Editing a nanobody against ribosomal protein bS20

The starting design is a nanobody (VHH) that sits with all three CDR loops against a mostly helical face of its target, small ribosomal subunit protein bS20 from Candidatus Komeilibacteria.

Target: MPHMKNAAKAQRKAVKASLRNTLMQRKIREIRKKAMRAITAKKRDEALKLYQELQQTVDKASKHNRFMKKNTAARYKSSLAKKIRALS

Starting nanobody: QVQLQESGGGLVQAGGSLRLSCTYSGQTSSIFAVGWFRQAPGKERETVATITFGVELPQYADAVKGRFTISRDNAKDTVYLEMNSLKPEDTAVYYCASSRRYTSGGEYDNWGQGTQVTVSS

This is the structural model for those sequences.
């Protein structure tokens, strides 16, 4: 049954990768939501901290275009940076 | 590692201007922010101005607002401090520093050696 064992191993690896992708996408959504709340509340320092968290997360997610295209990651960062700059 | 080198310090009369440069090198993609700091004899080091990379948002100490401008030339890997309307109380050693992380308290990871600015009356 060597083909059955190899297929089962490949399935477990695929399930783990999908879960990492889902958790990564959820983390990005939560950071963006918190950042928008901080911007609405005029909390500049909190927004800058969340910007760093977004940068780290989307740069990781777009490495080798794995979960996200590099252009999408750049757009998320640029959009948030523009809104933070407007608070001054 | 990030390396920083200041230049442009010197002696200037009150009301004059100087432009300080901070050239950074090494693992520069790890830089989140660069700041200018100063320390006068017998005083604690204080923040002068900071710029957050990516956001490009300058922030200034109250004592220098309207007189100093921090800017970045990404093509030259350099952060500038344009100092105008200088006063004798601006006399200090000026340091540039970089941080890998957001910091509200001025904890910076890498420091330059400093450049002396002396403002005579």
């Amino acid at each position: 049954m060597p083909h059955m064992k190899n297929a089962a191993k490949a399935q477990r690896k695929a399930v783990k990768a999908s879960l990492r992708n889902t958790l990564m996408q959820r983390k990005i959504r939560e950071i963006r939501k918190k950042a928008m709340r901080a911007i609405t509340a005029k909390k500049r320092d909190e927004a800058l901290k969340l910007y760093q968290e977004l940068q780290q997360t989307v740069d990781k997610a777009s490495k080798h275009n794995r979960f996200m295209k590099k252009n999408t990651a750049a757009r998320y960062k640029s959009s948030l940076a523009k809104k933070i700059r407007a608070l001054s | 590692q990030v390396q920083l080198q200041e230049s442009g310090g010197g002696l200037v009369q009150a009301g004059g201007s100087l432009r300080l440069s901070c050239t950074y090198s090494g693992q520069t993609s790890s830089i989140f922010a660069v700041g200018w700091f100063r320390q006068a004899p017998g005083k604690e080091r204080e923040t002068v101005a900071t710029i957050t990379f990516g956001v490009e948002l300058p922030q200034y100490a109250d004592a220098v607002k309207g007189r100093f401008t921090i800017s970045r030339d990404n093509a030259k890997d350099t952060v500038y401090l344009e100092m105008n309307s200088l006063k004798p109380e601006d006399t200090a050693v000026y340091y540039c520093a970089s941080s890998r992380r957001y910091t509200s308290g001025g904890e910076y990871d890498n420091w330059g050696q400093g450049t002396q600015v002396t403002v005579s009356s």

Residues are numbered sequentially along each chain, not by an antibody scheme. In CDR1, the binder's Phe32 rests on target Tyr51 and Gln52. In CDR2, Val55 lies against target Leu48, Tyr51 and Ile84 and makes a backbone hydrogen bond to Arg85, while Leu57 leans on target Arg44. In CDR3, Arg100 and Tyr102 make backbone hydrogen bonds to target Gln52, and Tyr102 also covers Asp45, Leu48 and Lys49.

All structures and binding outcomes here are computer predictions, not measurements. Each round edits the template, meaning the best nanobody so far.

Round 1. The binder's Gln59 grazes target Arg44 and Leu48. What does Gln59Asp do?

Prediction: Binding is essentially unchanged, and the template stays. Asp59 only brushes Arg44, while binder Leu57 gains contact with Leu48. The new negative charge forms no salt bridge, which may be why it adds nothing.

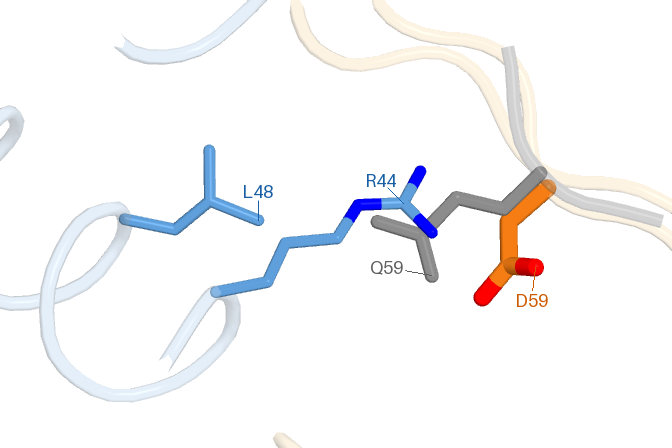
Gln59Asp beside target Arg44 and Leu48, with the old side chain gray, the new one orange and target residues blue. Here and below, any dashes link polar atoms that lie close in one sampled model; the text counts only contacts that most of the models share.

Round 2. Binder Tyr102 hydrogen-bonds to target Asp45 as well as packing there. How does Tyr102Phe, which removes its hydroxyl, fare?

Prediction: The edit is expected to help and enters the template. Phe102 loses the Asp45 hydrogen bond but keeps the packing and the backbone bond to Gln52. The ring seems to be what matters; the hydroxyl may not have repaid the cost of shedding its water.

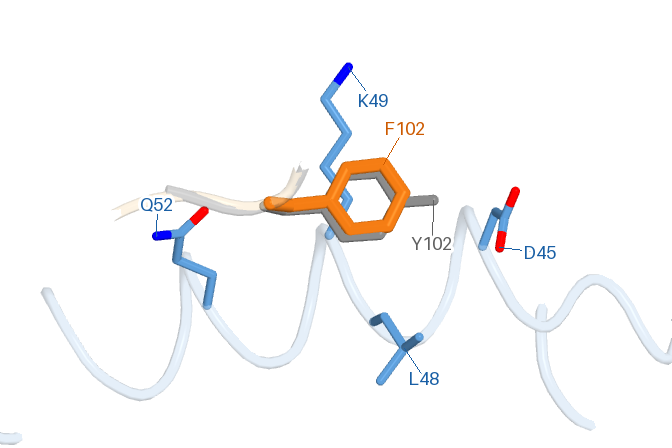
Tyr102Phe with target Asp45, Leu48, Lys49 and Gln52.

Round 3. Leu57 of the binder lies against target Arg44 and Leu48. What follows from Leu57Phe?

Prediction: It scores below the template and is dropped. The variant has no reliable placement, so its contacts cannot be read. A broad, rigid ring may fit here less easily than leucine.

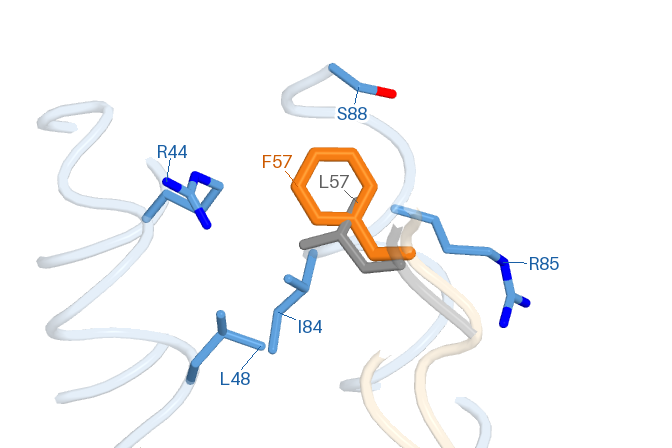
Leu57Phe near target Arg44, Leu48 and Ile84.

Round 4. Binder Val55 nestles among target Leu48, Tyr51, Ala81 and Ile84. What is the effect of Val55Met?

Prediction: This is predicted to destabilize the complex greatly and is rejected. No convincing binding arrangement emerges. Methionine is also hydrophobic, so its length or lack of branching is the likelier problem.

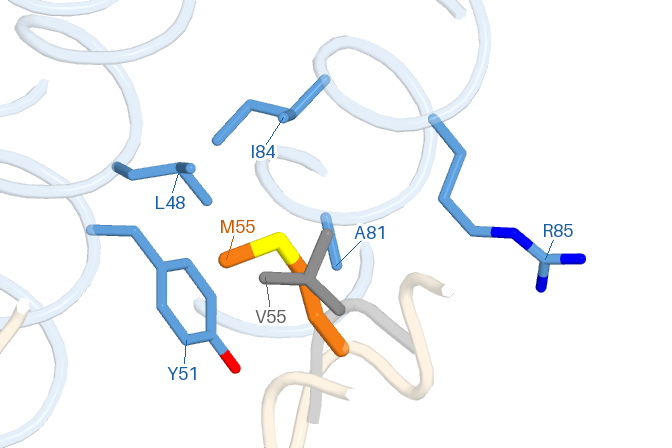
Val55Met among target Leu48, Tyr51, Ala81 and Ile84.

Round 5. In CDR2, Thr52 contacts target Leu48, Phe53 skims Tyr51, and Leu57 meets Arg44 and Leu48. How does Thr52Leu/Phe53Gly/Leu57Phe compare?

Prediction: The trio is expected to hurt and is discarded. Its position on the target is uncertain. Leu57Phe was unfavorable alone, so the other two edits cannot be judged.

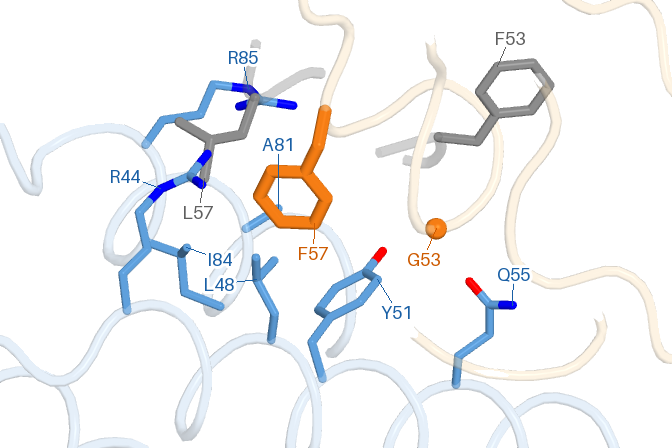
Leu57Phe and Phe53Gly with target residues including Arg44, Leu48 and Tyr51.

Round 6. Binder Arg100 makes a backbone hydrogen bond to target Gln52. What happens with Arg100Ser?

Prediction: It scores about level with the template, which stands. Ser100 makes the same bond, suggesting that the long, charged side chain contributes little.

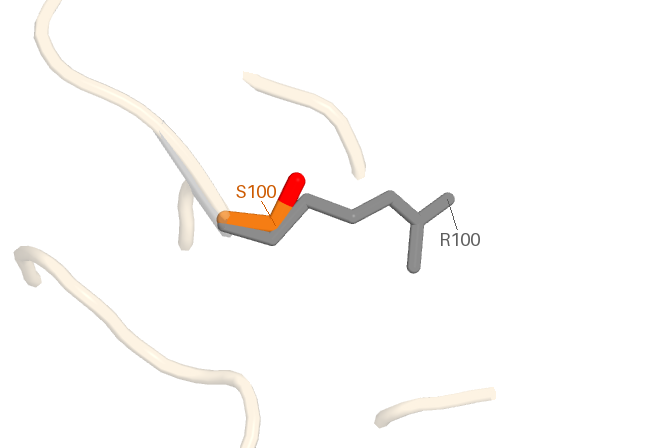
Arg100Ser, with no target residue near enough to draw.

Round 7. What about Arg100Leu, a hydrophobic replacement at that same link to target Gln52?

Prediction: No real change in binding is expected, and Arg100 stays. The bond survives with leucine too. Charged, polar and nonpolar residues all serve, as fits a contact made by the main chain.

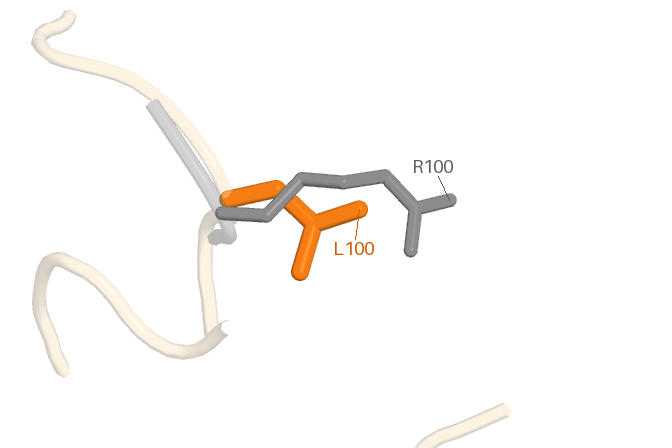
Arg100Leu, with no target residue close enough to show.

Round 8. Binder Val55 fills the spot between target Leu48, Tyr51, Ala81 and Ile84. How does Val55His do there?

Prediction: It falls far below the template and is set aside, with no dependable fit to the target. A polar ring probably suits this snug, nonpolar spot poorly in both shape and chemistry.

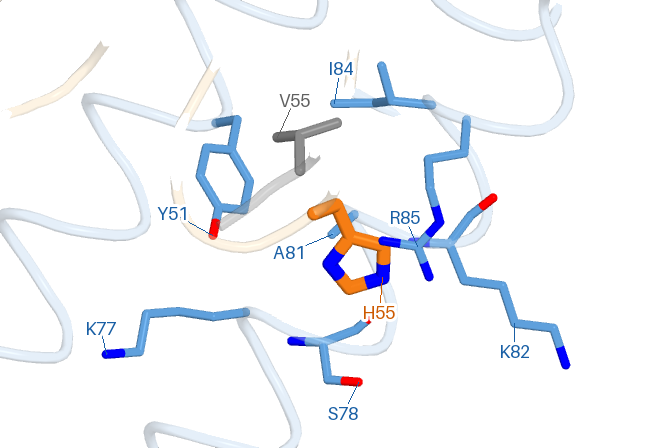
Val55His, laid onto the earlier design's pose, near target Tyr51, Ala81 and Ile84.

Round 9. The binder's Phe32 rests on target Tyr51 and Gln52. What comes of Phe32Gln?

Prediction: The edit is predicted to impair binding severely, so Phe32 remains. The variant cannot be placed with confidence. A flexible amide likely cannot replace the flat surface that the ring offers Tyr51.

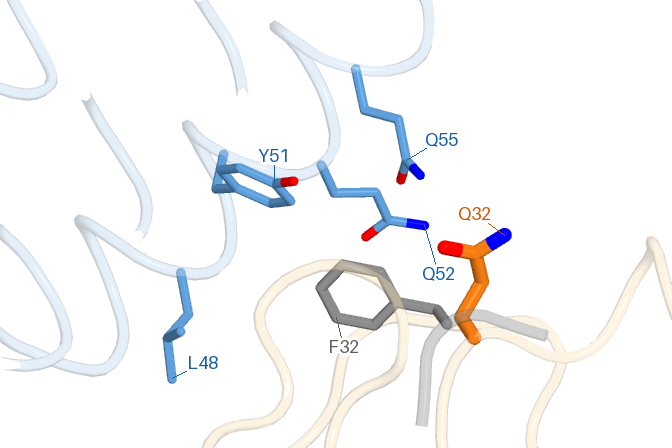
Phe32Gln beside target Leu48, Tyr51, Gln52 and Gln55.

Round 10. Neither Ala33 in CDR1 nor Pro58 in CDR2 keeps steady contact with the target. What does Ala33Gln/Pro58Leu do?

Prediction: The pair is predicted to stabilize the complex, and both edits are carried forward. Neither new residue holds a target contact, so contacts do not explain the gain. A change in loop shape is possible, but neither edit can be credited alone.

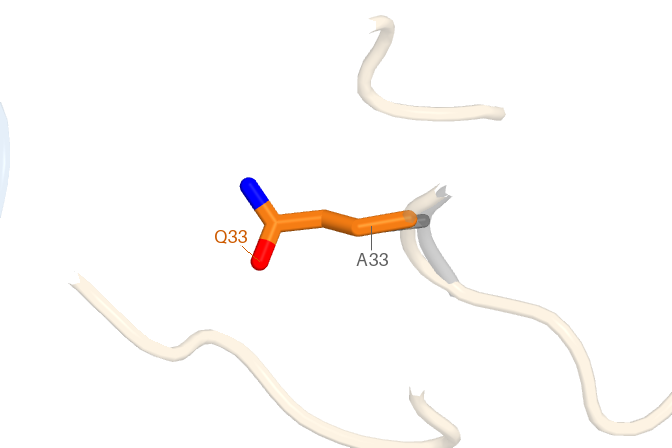
Ala33Gln, with no target residue within drawing range.

Round 11. Binder Leu57 still lies on target Arg44 and Leu48, now with Leu58 next door. How does Leu57Phe fare in this template?

Prediction: It is again expected to hurt, and Leu57 is kept. Phe57 contacts Arg44, Leu48 and also Ser88, but a hydrogen bond that binder Gln59 makes to Arg44 in the template disappears. The ring may disturb its neighbors more than its added contact is worth.

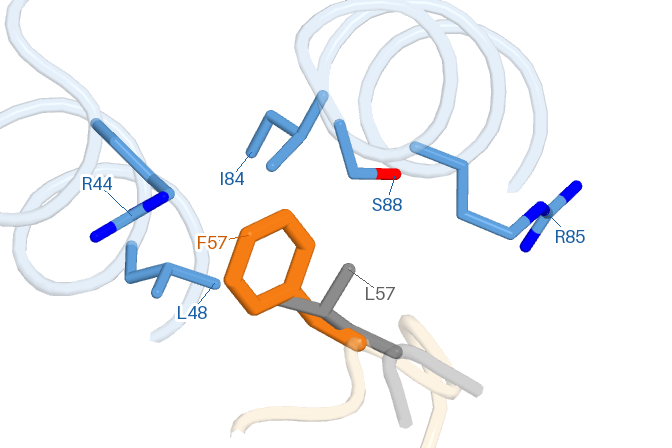
Leu57Phe with target Arg44, Leu48 and Ser88 among the residues drawn.

Round 12. Binder Gly54 only skims target Tyr51, Ala81 and Arg85. What is the effect of Gly54Ala?

Prediction: The variant scores above the template and replaces it. Ala54 packs against Tyr51. Its methyl group plausibly fills a small gap, and may also make the loop less floppy.

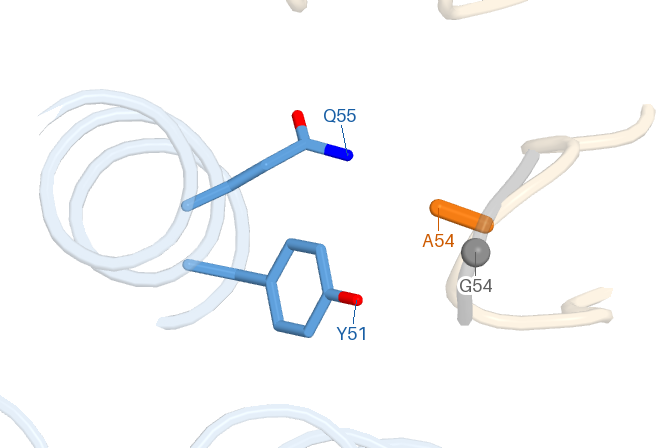
Gly54Ala next to target Tyr51 and Gln55.

Round 13. What does Leu57Pro do to the binder position that covers target Arg44 and Leu48?

Prediction: A large loss of binding is predicted, and the edit is dropped. No trustworthy pose is found. Proline shortens the side chain's reach and constrains the backbone, either of which could unsettle CDR2.

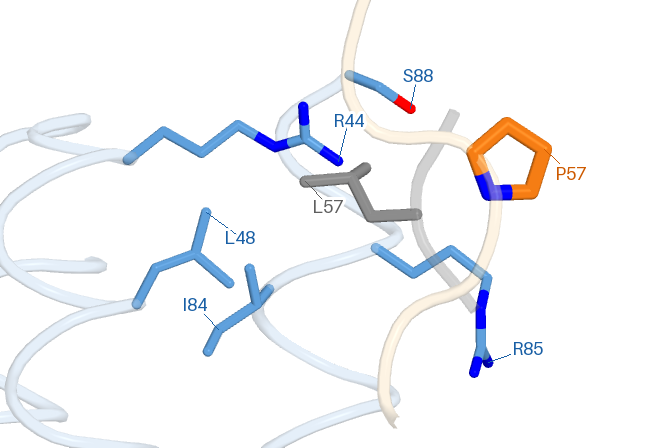
Leu57Pro near target Arg44, Leu48 and Ile84.

Round 14. Ser99 in CDR3 has no lasting contact with the target. How does Ser99Ala compare?

Prediction: It is expected neither to help nor to hurt, so the template is unchanged. Ala99 also stays off the target, and the lost hydroxyl appears dispensable.

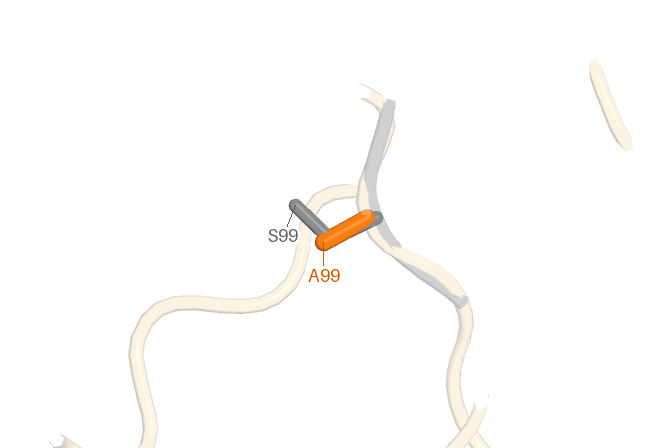
Ser99Ala, with no target residue near enough to appear.

Round 15. Binder Val55 sits in the hydrophobic patch around target Ile84, Phe102 covers Asp45, Leu48 and Lys49, and Ser104 grazes Asp45. What follows from Val55Glu/Phe102Trp/Ser104Arg?

Prediction: The combination scores far below the template and is rejected. Its placement is unreliable. Burying a charge at position 55 is a reasonable suspect, given the other replacements there, but the three effects cannot be separated.

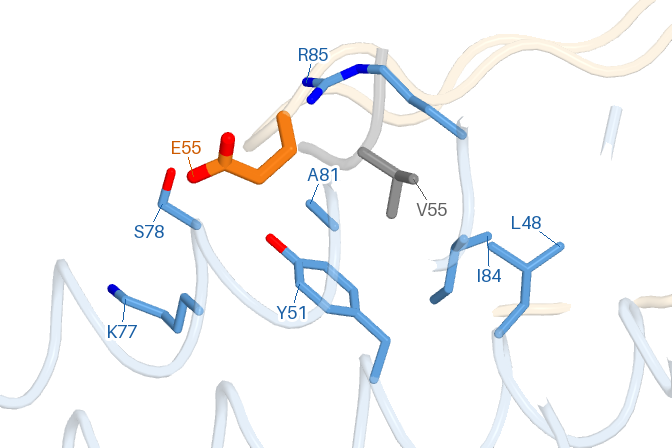
Val55Glu among target Leu48, Tyr51, Ala81 and Ile84.

Round 16. Binder Phe32 lies on target Tyr51 and Gln52, Leu57 on Arg44 and Leu48, and Gln59 hydrogen-bonds to Arg44. What does Phe32Tyr/Leu57Arg/Gln59Asp do?

Prediction: Together they are predicted to improve binding, and all three join the template. Tyr32 keeps the ring packing and adds hydrogen bonds to the backbone of target Leu48 and Gln52. Arg57 lies along Arg44, Ile84 and Leu87 and hydrogen-bonds to the backbone of Ile84, Arg85 and Leu87. Asp59 forms a salt bridge with Arg44, and binder Thr52 gains contact with Leu48.

Arg57 brings a positive charge close to Arg44, which Asp59 may offset. Gln59Asp was neutral alone in an earlier template, so any benefit from it probably depends on its surroundings. The credit belongs to the set.

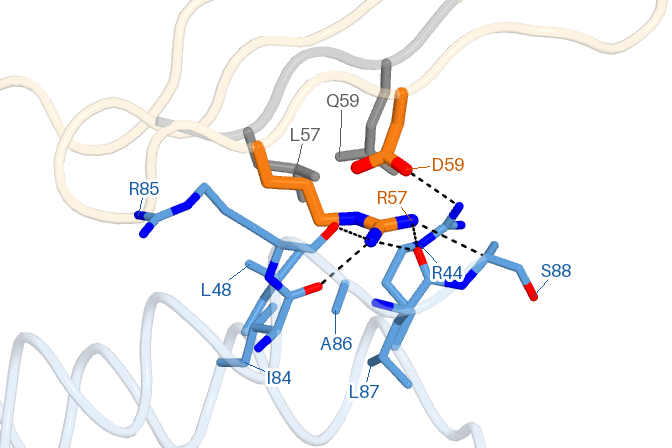
Leu57Arg and Gln59Asp with target Arg44, Leu48 and the stretch from Ile84 to Ser88.

Round 17. Binder Thr52 touches target Leu48. How does Thr52Tyr fare?

Prediction: It is expected to help and is adopted. Tyr52 also packs against Leu48, perhaps covering it more fully. However, binder Glu56 loses a salt bridge to target Arg85 and Arg57 stops packing on Ile84, so the contacts explain the gain only partly.

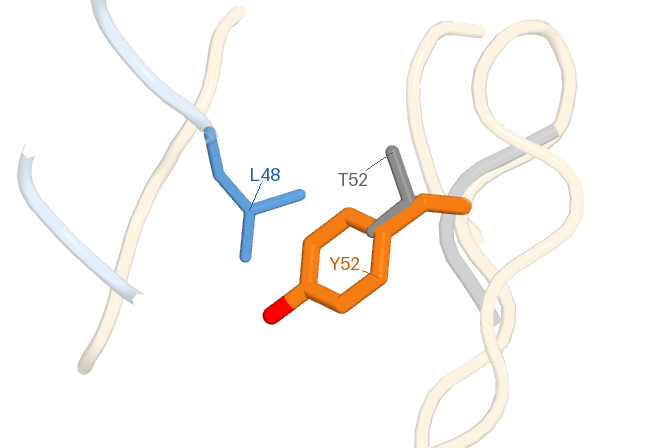
Thr52Tyr against target Leu48.

The best design overall carries Phe32Tyr/Ala33Gln/Thr52Tyr/Gly54Ala/Leu57Arg/Pro58Leu/Gln59Asp/Tyr102Phe. It scores far above the starting nanobody, and its interface is predicted with confidence.

Final nanobody: QVQLQESGGGLVQAGGSLRLSCTYSGQTSSIYQVGWFRQAPGKERETVATIYFAVERLDYADAVKGRFTISRDNAKDTVYLEMNSLKPEDTAVYYCASSRRFTSGGEYDNWGQGTQVTVSS

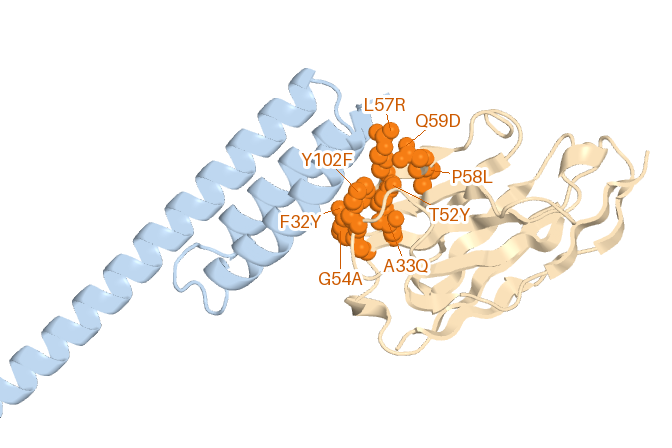
The whole final complex, with the target pale blue, the binder pale orange and side chains that differ from the start as orange spheres.

The predictions favor a binder that covers the target's hydrophobic patch of Leu48, Tyr51, Ala81 and Ile84. At its center they favor compact valine at binder position 55, with alanine at 54 against Tyr51. Around it they favor aromatic rings: tyrosine at 32 on Tyr51 and Gln52, tyrosine at 52 on Leu48, and phenylalanine at 102 across Asp45, Leu48 and Lys49.

At the edge, the favored design has Arg57 reaching the backbone near the target's C-terminus and Asp59 pairing with Arg44, both supported only in combination with Tyr32. Gln33 and Leu58 are favored as a pair for reasons that remain unclear, while positions 99 and 100 tolerate the replacements tried. The predictions argue against longer, bulkier or polar residues at 55, giving up the ring at 32, and phenylalanine or proline at 57.